# A nanobody against a bacterial PIN domain protein

An aspartate in a loop near the target's C terminus places a negative charge right beside a run of hydrophobic residues. The target is a bacterial PIN domain-containing protein, and the binder is a nanobody of 123 residues.

Target sequence: MKFLLDTHAFIWLNSSPEKLSARVRGHCEQGTDRFYLSLVSPWEMQIKRQLGKLSYDPINDQLVRANLDRNNINLLPISLVHVEQLAQLPMHHRDPFDRMLVAQAQIEGMTLITADTALAPYDVAILW

Starting nanobody: EVQLLESGGGEVQPGGSLRLSCAASGFTFSNFPMSWYRQAPGKQREWVSVILQDGSTNYAESVKGRFTISRDNAKNTLYLQMSSLRAEDTAVYYCAKVQYVDDEPPESDVAYWGQGTLVTVKP

The predicted pose of the binder on its target:
């Protein structure tokens, strides 16, 4: 299966894997699934770090790439089709980062990895 | 609007076979786990089988080896092939769209239910 990590799941995978659910950890350990990180997540992390709301060090190209390689995570760029899909999302909440992740998961046929139950009303399957 | 329309129920003799179908619409069928549940008269609804997006399957112990779940993503249709039917298999069978990836999804993870189709195994 193809899985899209939300920003928190990516952070926890690298720093606090015990905060991931047993199902998420089981899929990570099997090695048969494909994991993706959207560019939305490093973008969100940079904003929060600049605002002093995130202390995860450091957020640079070398560290991000090393974490992706270590965990066999594929980087998912943002395309115009993903941006266009936002117009089809109902207005359940306003977090632009989460909304882009939902849109990308829908277009790419990915299951979203998230602990956030607020995303359940969207037309996206969830692993947790 | 999500719709799940079951068909293929009916009466059958013990040891017989039936194939249930569930026509799905109103969502991207291939992107979700799909499941069958059943409810015998006077009993709680119970999980029967699940098929994940990648085609992997799991079964309740009571039906393992006798029932086969499958999906046709091109036709947006879920199937349950039932064989070696027993009196205890008599129930209303429900098609379900499941929100979470799980090998044994609880009812609380069902996003939408079908109307059900009755299977009666004659004594």
């Amino acid at each position: 299966m193809k899985f899209l990590l939300d920003t928190h799941a990516f952070i926890w995978l690298n720093s606090s894997p015990e905060k991931l659910s047993a199902r998420v950890r089981g899929h990570c350990e099997q090695g048969t699934d494909r994991f993706y990180l959207s560019l939305v997540s490093p973008w969100e992390m940079q904003i929060k770090r600049q605002l002093g709301k995130l202390s995860y060090d450091p957020i640079n190209d070398q560290l991000v790439r090393a974490n992706l390689d270590r965990n066999n995570i594929n980087l998912l760029p943002i395309s115009l089709v993903h941006v266009e899909q936002l117009a089809q999302l109902p207005m359940h909440h306003r977090d632009p980062f989460d909304r882009m992740l939902v849109a990308q998961a829908q277009i790419e046929g990915m299951t979203l990895i998230t602990a956030d139950t607020a995303l359940a009303p969207y037309d996206v399957a969830i692993l947790w | 609007e999500v719709q799940l329309l079951e068909s293929g129920g009916g009466e059958v003799q013990p040891g017989g076979s039936l194939r249930l179908s569930c026509a799905a619409s109103g969502f991207t069928f291939s992107n979700f786990p799909m499941s069958w549940y059943r409810q015998a008269p006077g009993k709680q609804r119970e999980w029967v089988s699940v098929i994940l997006q990648d085609g992997s399957t799991n079964y309740a112990e009571s039906v393992k080896g006798r029932f086969t779940i499958s999906r046709d993503n091109a036709k947006n249709t879920l199937y349950l092939q039932m064989s070696s039917l027993r009196a205890e298999d008599t129930a209303v069978y429900y098609c379900a769209k499941v929100q979470y990836v799980d090998d044994e999804p609880p009812e609380s993870d069902v996003a939408y239910w079908g109307q059900g189709t009755l299977v009666t195994v004659k004594p």

All structures here are computed, and each mutation's effect is judged from a prediction of the interface rather than measured. Numbering runs sequentially along each chain, with no antibody scheme.

At the start, the nanobody's Lys97 forms a salt bridge with that aspartate, Asp123, while its CDR3 backbone pairs with target Ile126. Each variant is built on the reference, the best design so far, and compared with it.

## CDR2 and the target's two termini

Asp54Met replaces a CDR2 residue that rests against target Met1, near the like charge of target Asp33. Predicted binding is weaker. The variant has no reliable placement, so contacts cannot explain why removing a possible repulsion fails to help.

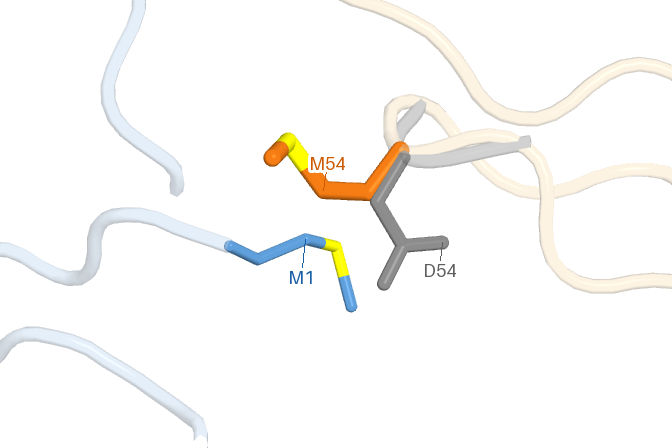
Asp54Met overlaid on the reference pose beside target Met1, with the old side chain gray, the new one orange and the target blue. The close-ups each come from a single predicted structure, whose polar contacts are dashed; only those that persist from model to model count as bonds in the text.

Asp54Leu, Gln99Val and Tyr100Phe alter that same Met1 contact and two CDR3 residues: Gln99 hydrogen-bonds to the backbone of target Ala120 and Val124, and Tyr100 lies against target Ile126. The variant comes out behind in the prediction. Its pose is uncertain; all three mutations remove polar groups, but none can be singled out.

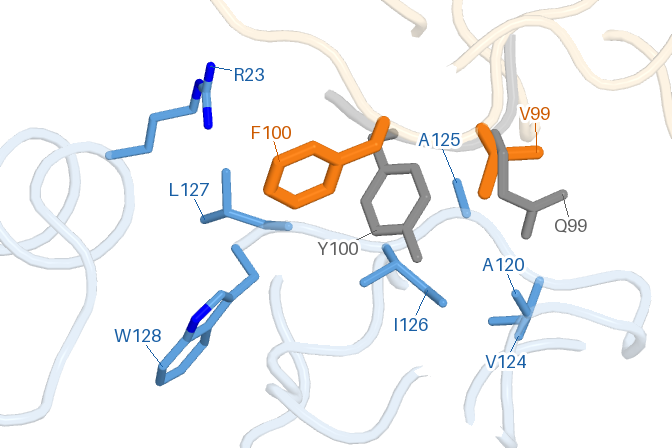
Gln99Val and Tyr100Phe overlaid on the reference pose, near target Ala120, Val124 and Ile126.

Phe32Tyr, Asp54Phe and Asp102Phe change the CDR1 ring covering target Asp123, Val124 and Ala125, the Met1 contact, and a salt bridge to target Arg23. This is a poorer predicted binder, with no dependable pose. Added bulk or the missing charge pair could be responsible.

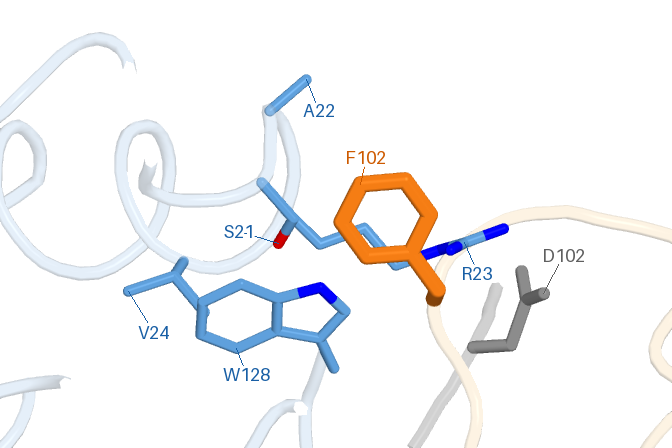
Asp102Phe overlaid on the reference pose, near target Arg23 and Trp128.

Leu52His changes a CDR2 residue that only grazes target Met1. Predicted binding is much stronger, and the variant becomes the reference. His52 settles against Met1, and the nanobody's Val101 gains contact with target Thr111. The flat ring may fit here better than branched leucine, letting the neighboring loop seat more closely.

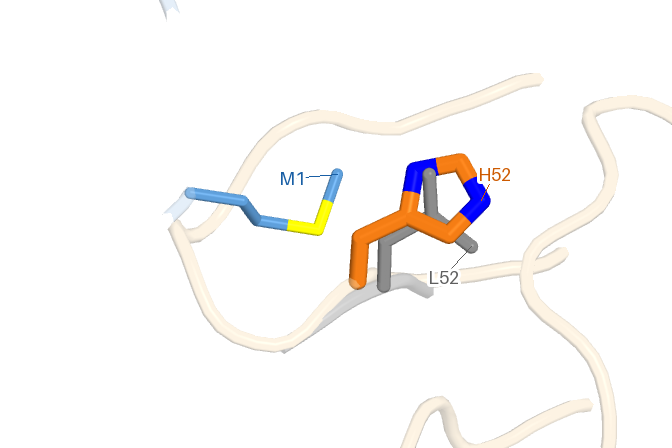
Leu52His beside target Met1.

## CDR1 and the surroundings of target Asp123

Thr28Arg, Asn31Gln and Phe32His all fall in CDR1. Thr28 has no consistent partner, Asn31 hydrogen-bonds to the backbone of target Gln106, and Phe32 covers the Asp123 loop. The combination is predicted to be neutral, and the reference stays.

Arg28 forms a salt bridge with Asp123, His32 hydrogen-bonds to it, and Gln31 reaches target Gly109. In CDR3, Gln99 gains packing against target Ala120, while Val101 loses target Thr111. New contacts do not necessarily add up to a better design.

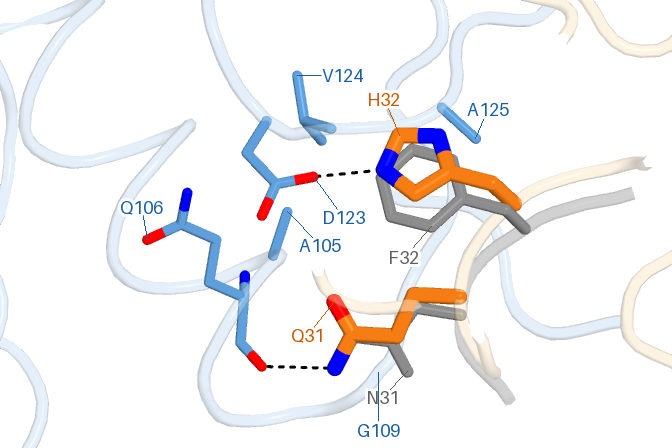
Phe32His and Asn31Gln near target Gln106, Gly109 and Asp123.

Thr28Arg and Asn31Gln next appear with Asp102Asn, which neutralizes the salt-bridge partner of target Arg23. The variant comes out ahead in the prediction, and all three mutations are carried forward.

Arg28 leans on target Gln106 and holds Asp123 through a salt bridge and a backbone hydrogen bond. Gln31 keeps its bond to Gln106 and adds Gly109, while Asn102 still lies against Arg23. Gln99 and Val101 change contacts as before. The advantage over the previous variant could come from gaining Asn102, keeping Phe32, or both.

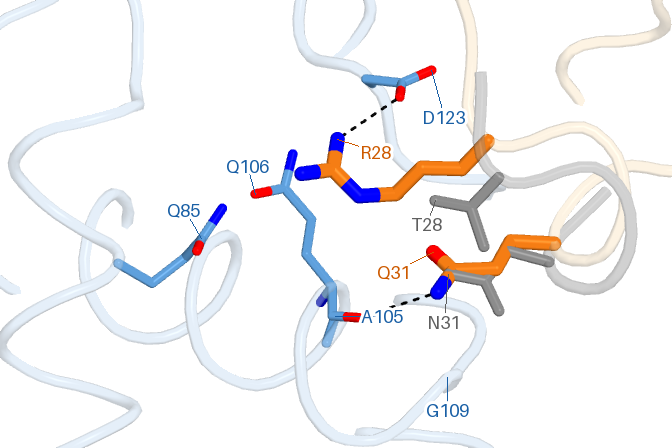
Asn31Gln and Thr28Arg near target Gln106, Gly109 and Asp123.

Arg28Asn, Gln53Phe and Tyr100Arg replace the new partner of Asp123, a CDR2 residue hydrogen-bonded to target Thr111, and the ring on Ile126. Predicted binding is much weaker, and no trustworthy pose emerges. Disturbing three separate parts of the interface may be more than it can absorb.

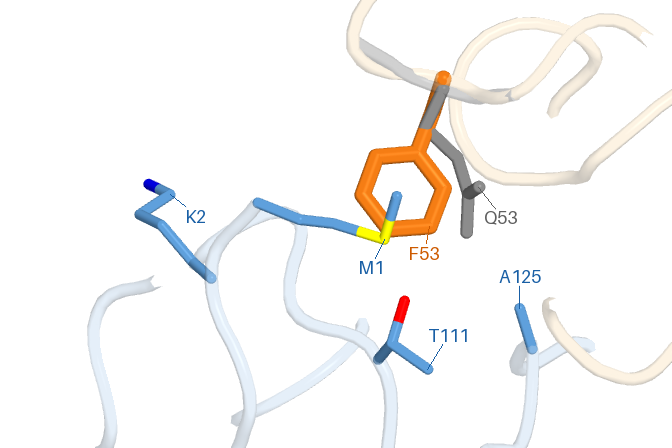
Gln53Phe overlaid on the reference pose, near target Met1 and Thr111.

Arg28Ile, Gln31Tyr and Phe32Arg rework the CDR1 residues facing target Gln106, Gly109 and the Asp123 loop. The result is a far poorer predicted binder whose placement is unreliable. Isoleucine cannot keep the salt bridge, though either of the other mutations could matter as much.

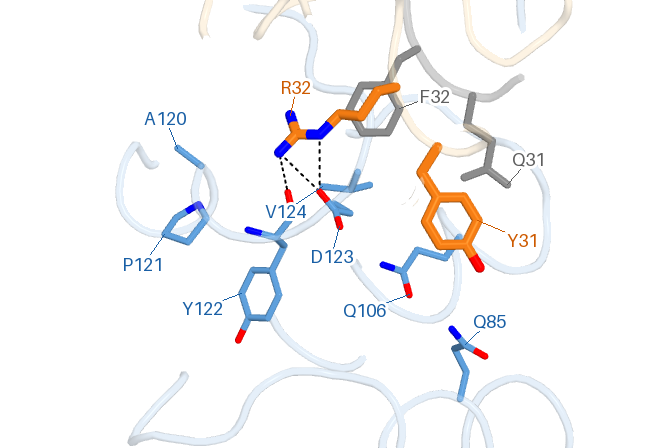
Gln31Tyr and Phe32Arg near target Gln106 and Asp123.

## Where CDR1 and CDR3 meet on the C-terminal loop

Phe32Leu, Gln99Tyr and Tyr100Trp change the ring over target Val124 and Ala125, the amide bonded to the target backbone, and the ring against Ile126. Together they are predicted to be strongly deleterious. The pose is unresolved, so crowding by the larger CDR3 side chains is only a guess.

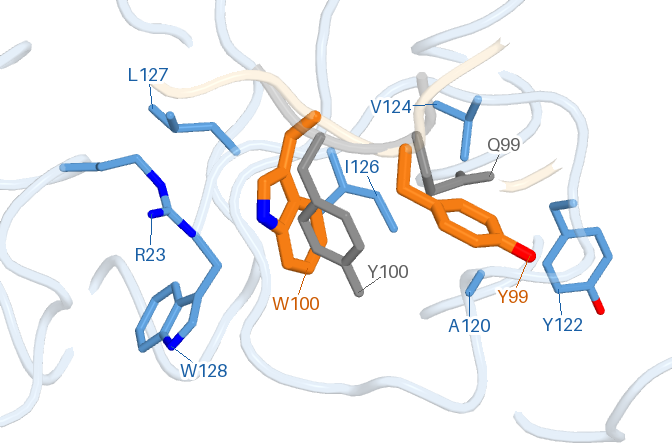
Gln99Tyr and Tyr100Trp overlaid on the reference pose, near target Ala120, Val124 and Ile126.

Phe32Arg, alone, puts a positive side chain in place of the ring covering Asp123, Val124 and Ala125. It comes out far behind in the prediction. Arg32 forms a salt bridge with Asp123 and still touches the other two, but the nanobody's Lys97 loses its own bridge. The arginine seems to displace an existing partner while giving up the ring's fit.

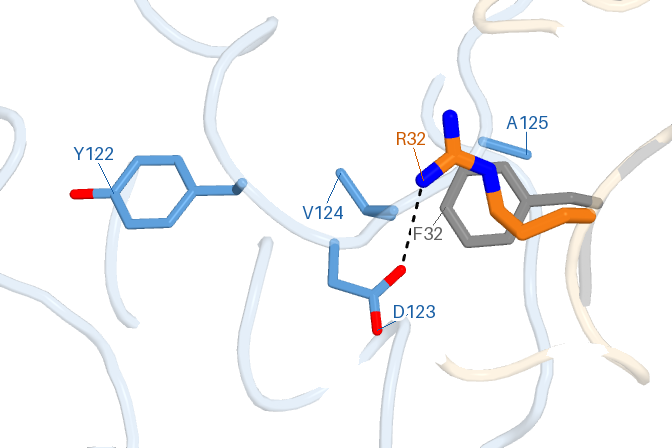
Phe32Arg beside target Asp123, Val124 and Ala125.

Gln53Val, Gln99Arg and Tyr100Arg replace the side chains that meet target Thr111, the backbone of Ala120 and Val124, and Ile126. Predicted binding is far weaker. Val53 merely brushes target Met1, Arg99 keeps only its main-chain bond to Ile126, and Arg100 scarcely reaches target Ile126 and Trp128. The lost hydrogen bonds and packing probably outweigh a new contact between the nanobody's Gln31 and target Gln106.

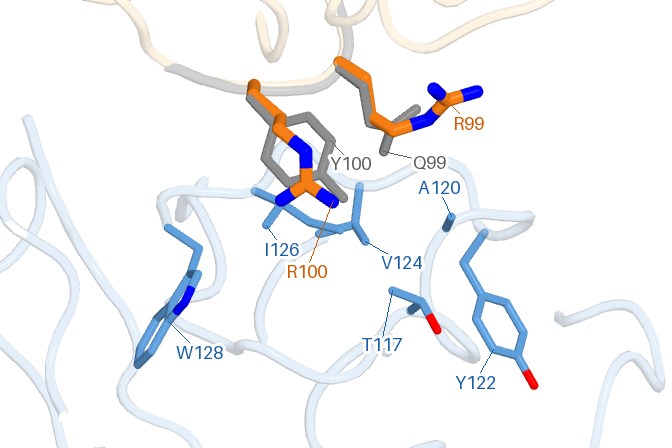
Gln99Arg and Tyr100Arg near target Ala120, Val124, Ile126 and Trp128.

Gln99Ile changes only the amide that bonds to the backbone of Ala120 and Val124. The variant is a much poorer predicted binder and has no settled pose. Isoleucine's branched hydrocarbon cannot make those bonds, which suggests that they help anchor CDR3.

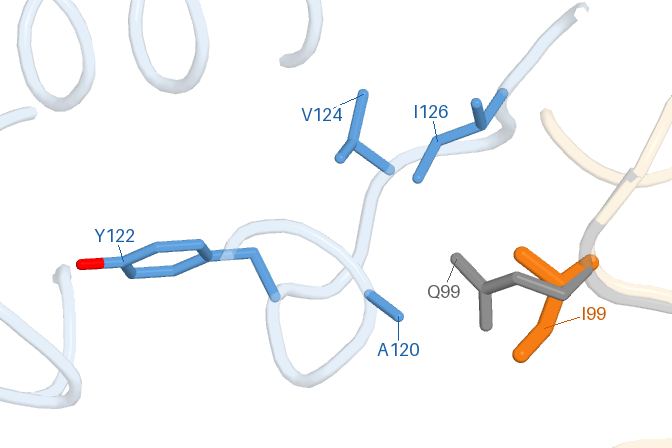
Gln99Ile among target Ala120, Tyr122, Val124 and Ile126.

Phe32Tyr and Lys97Tyr change two partners of Asp123, while Asn102Asp restores the acid beside target Arg23. The set is predicted to be highly deleterious, leaving the pose in doubt. Losing the lysine's charge and crowding two tyrosines against one loop are plausible causes, but neither is isolated.

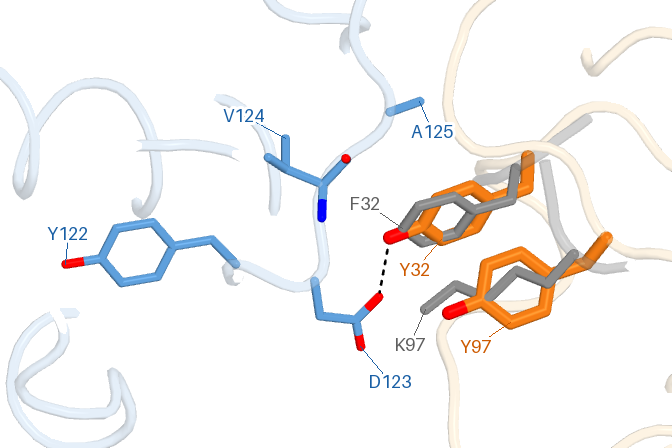
Phe32Tyr and Lys97Tyr near target Asp123, Val124 and Ala125.

Phe32Val swaps the ring on the Asp123 loop for a small branched side chain. Predicted binding is much weaker. There is no reliable pose to inspect, but valine is probably too short to cover the same surface.

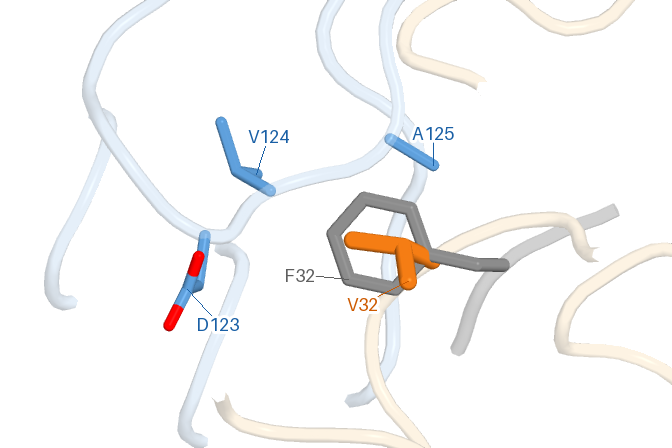
Phe32Val beside target Asp123, Val124 and Ala125.

## Along the target's loop from Asp123 to Ile126

Arg28Asn, now alone, replaces the CDR1 side chain that spans target Gln106 and Asp123. The variant comes out behind in the prediction. Asn28 finds no lasting contact. The nanobody gains hydrogen bonds from Gln99 to the backbone of target Tyr122 and from Asn102 to target Arg23, but these apparently do not make up for arginine's reach and charge.

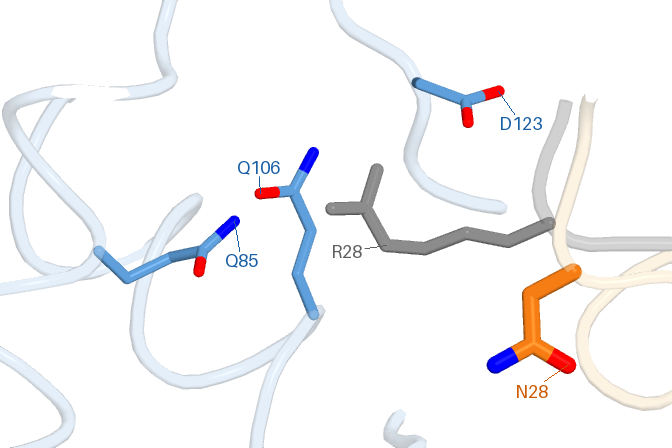
Arg28Asn near target Gln85, Gln106 and Asp123.

Tyr100Phe removes the hydroxyl from the ring lying against target Ile126. The mutation is predicted to be deleterious. Phe100 keeps that contact, but neighboring Gln99 loses its packing against target Ala120. The hydroxyl may help position the loop, although the contacts show no direct role for it.

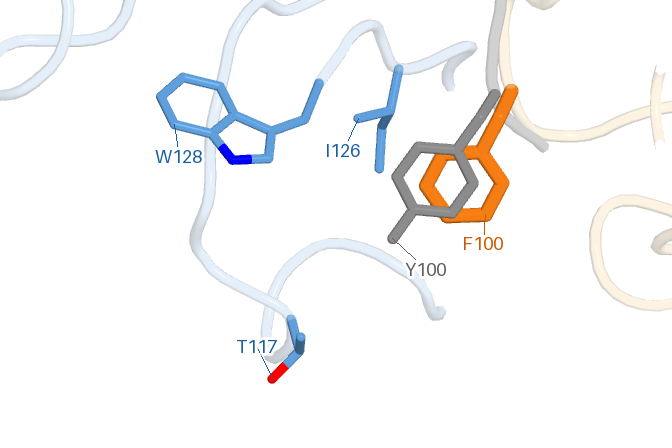
Tyr100Phe near target Thr117, Ile126 and Trp128.

Phe32His changes the ring on the Asp123 loop, while Val98Ile and Asp103Pro change CDR3 residues with no regular target contact. The variant is a better predicted binder and becomes the reference. His32 hydrogen-bonds to Asp123 and still covers Val124 and Ala125; Ile98 stays off the target, and Pro103 just skims Arg23. Histidine may suit this partly polar surface, and proline may stiffen CDR3, but the credit cannot be divided, particularly as His32 also appears in the neutral variant.

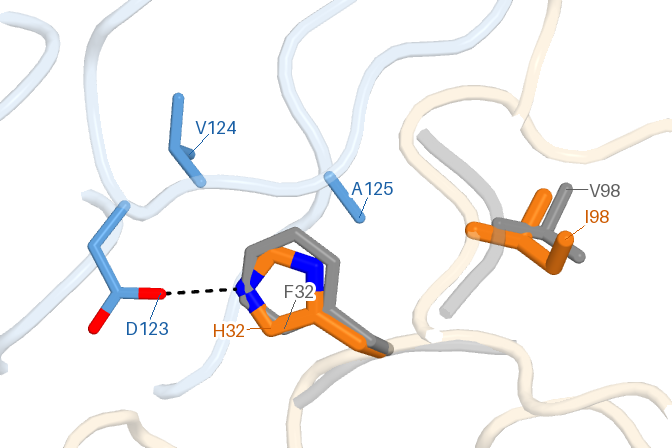
Phe32His and Val98Ile with target Asp123, Val124 and Ala125.

## The whole interface

This last reference is the best design overall, with predicted binding much stronger than at the start and a confidently modelled interface. It carries Thr28Arg, Asn31Gln, Phe32His, Leu52His, Val98Ile, Asp102Asn and Asp103Pro.

Final nanobody: EVQLLESGGGEVQPGGSLRLSCAASGFRFSQHPMSWYRQAPGKQREWVSVIHQDGSTNYAESVKGRFTISRDNAKNTLYLQMSSLRAEDTAVYYCAKIQYVNPEPPESDVAYWGQGTLVTVKP

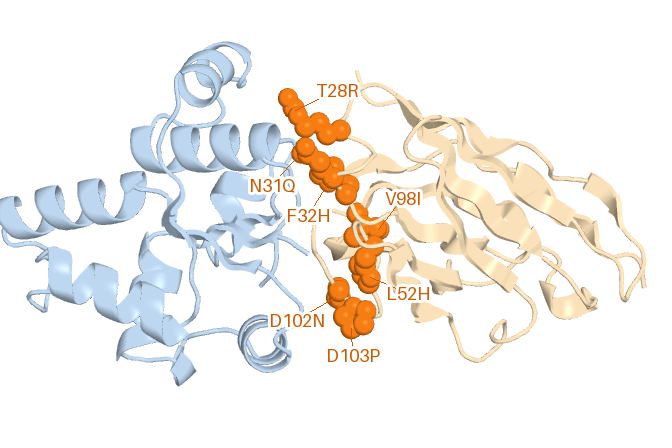
The final complex, with the target pale blue, the nanobody pale orange and side chains that differ from the start as orange spheres.

The predictions favor a binder that surrounds target Asp123, with positive charges at positions 28 and 97 and a compact ring, histidine or phenylalanine, at 32. Along the same target loop, they favor glutamine at binder position 99 to hydrogen-bond to the backbone, tyrosine at 100 against Ile126, and main-chain pairing with Ile126 from positions 99 and 101.

Around this core, the preferred design sets Gln31 against target Gln106 and Gly109, Gln53 against Thr111, and Asp54 and Val101 against Met1. Histidine at 52 gives a large predicted gain by itself, although it is not among the final design's steady contacts. A salt bridge to target Arg23 appears dispensable.

The predictions disfavor arginine or valine at binder position 32, asparagine in place of Arg28, methionine at 54, isoleucine at 99, and removal of the Tyr100 hydroxyl. Despite the site's hydrophobic stretch, they lean toward well-placed polar groups over extra hydrophobic bulk.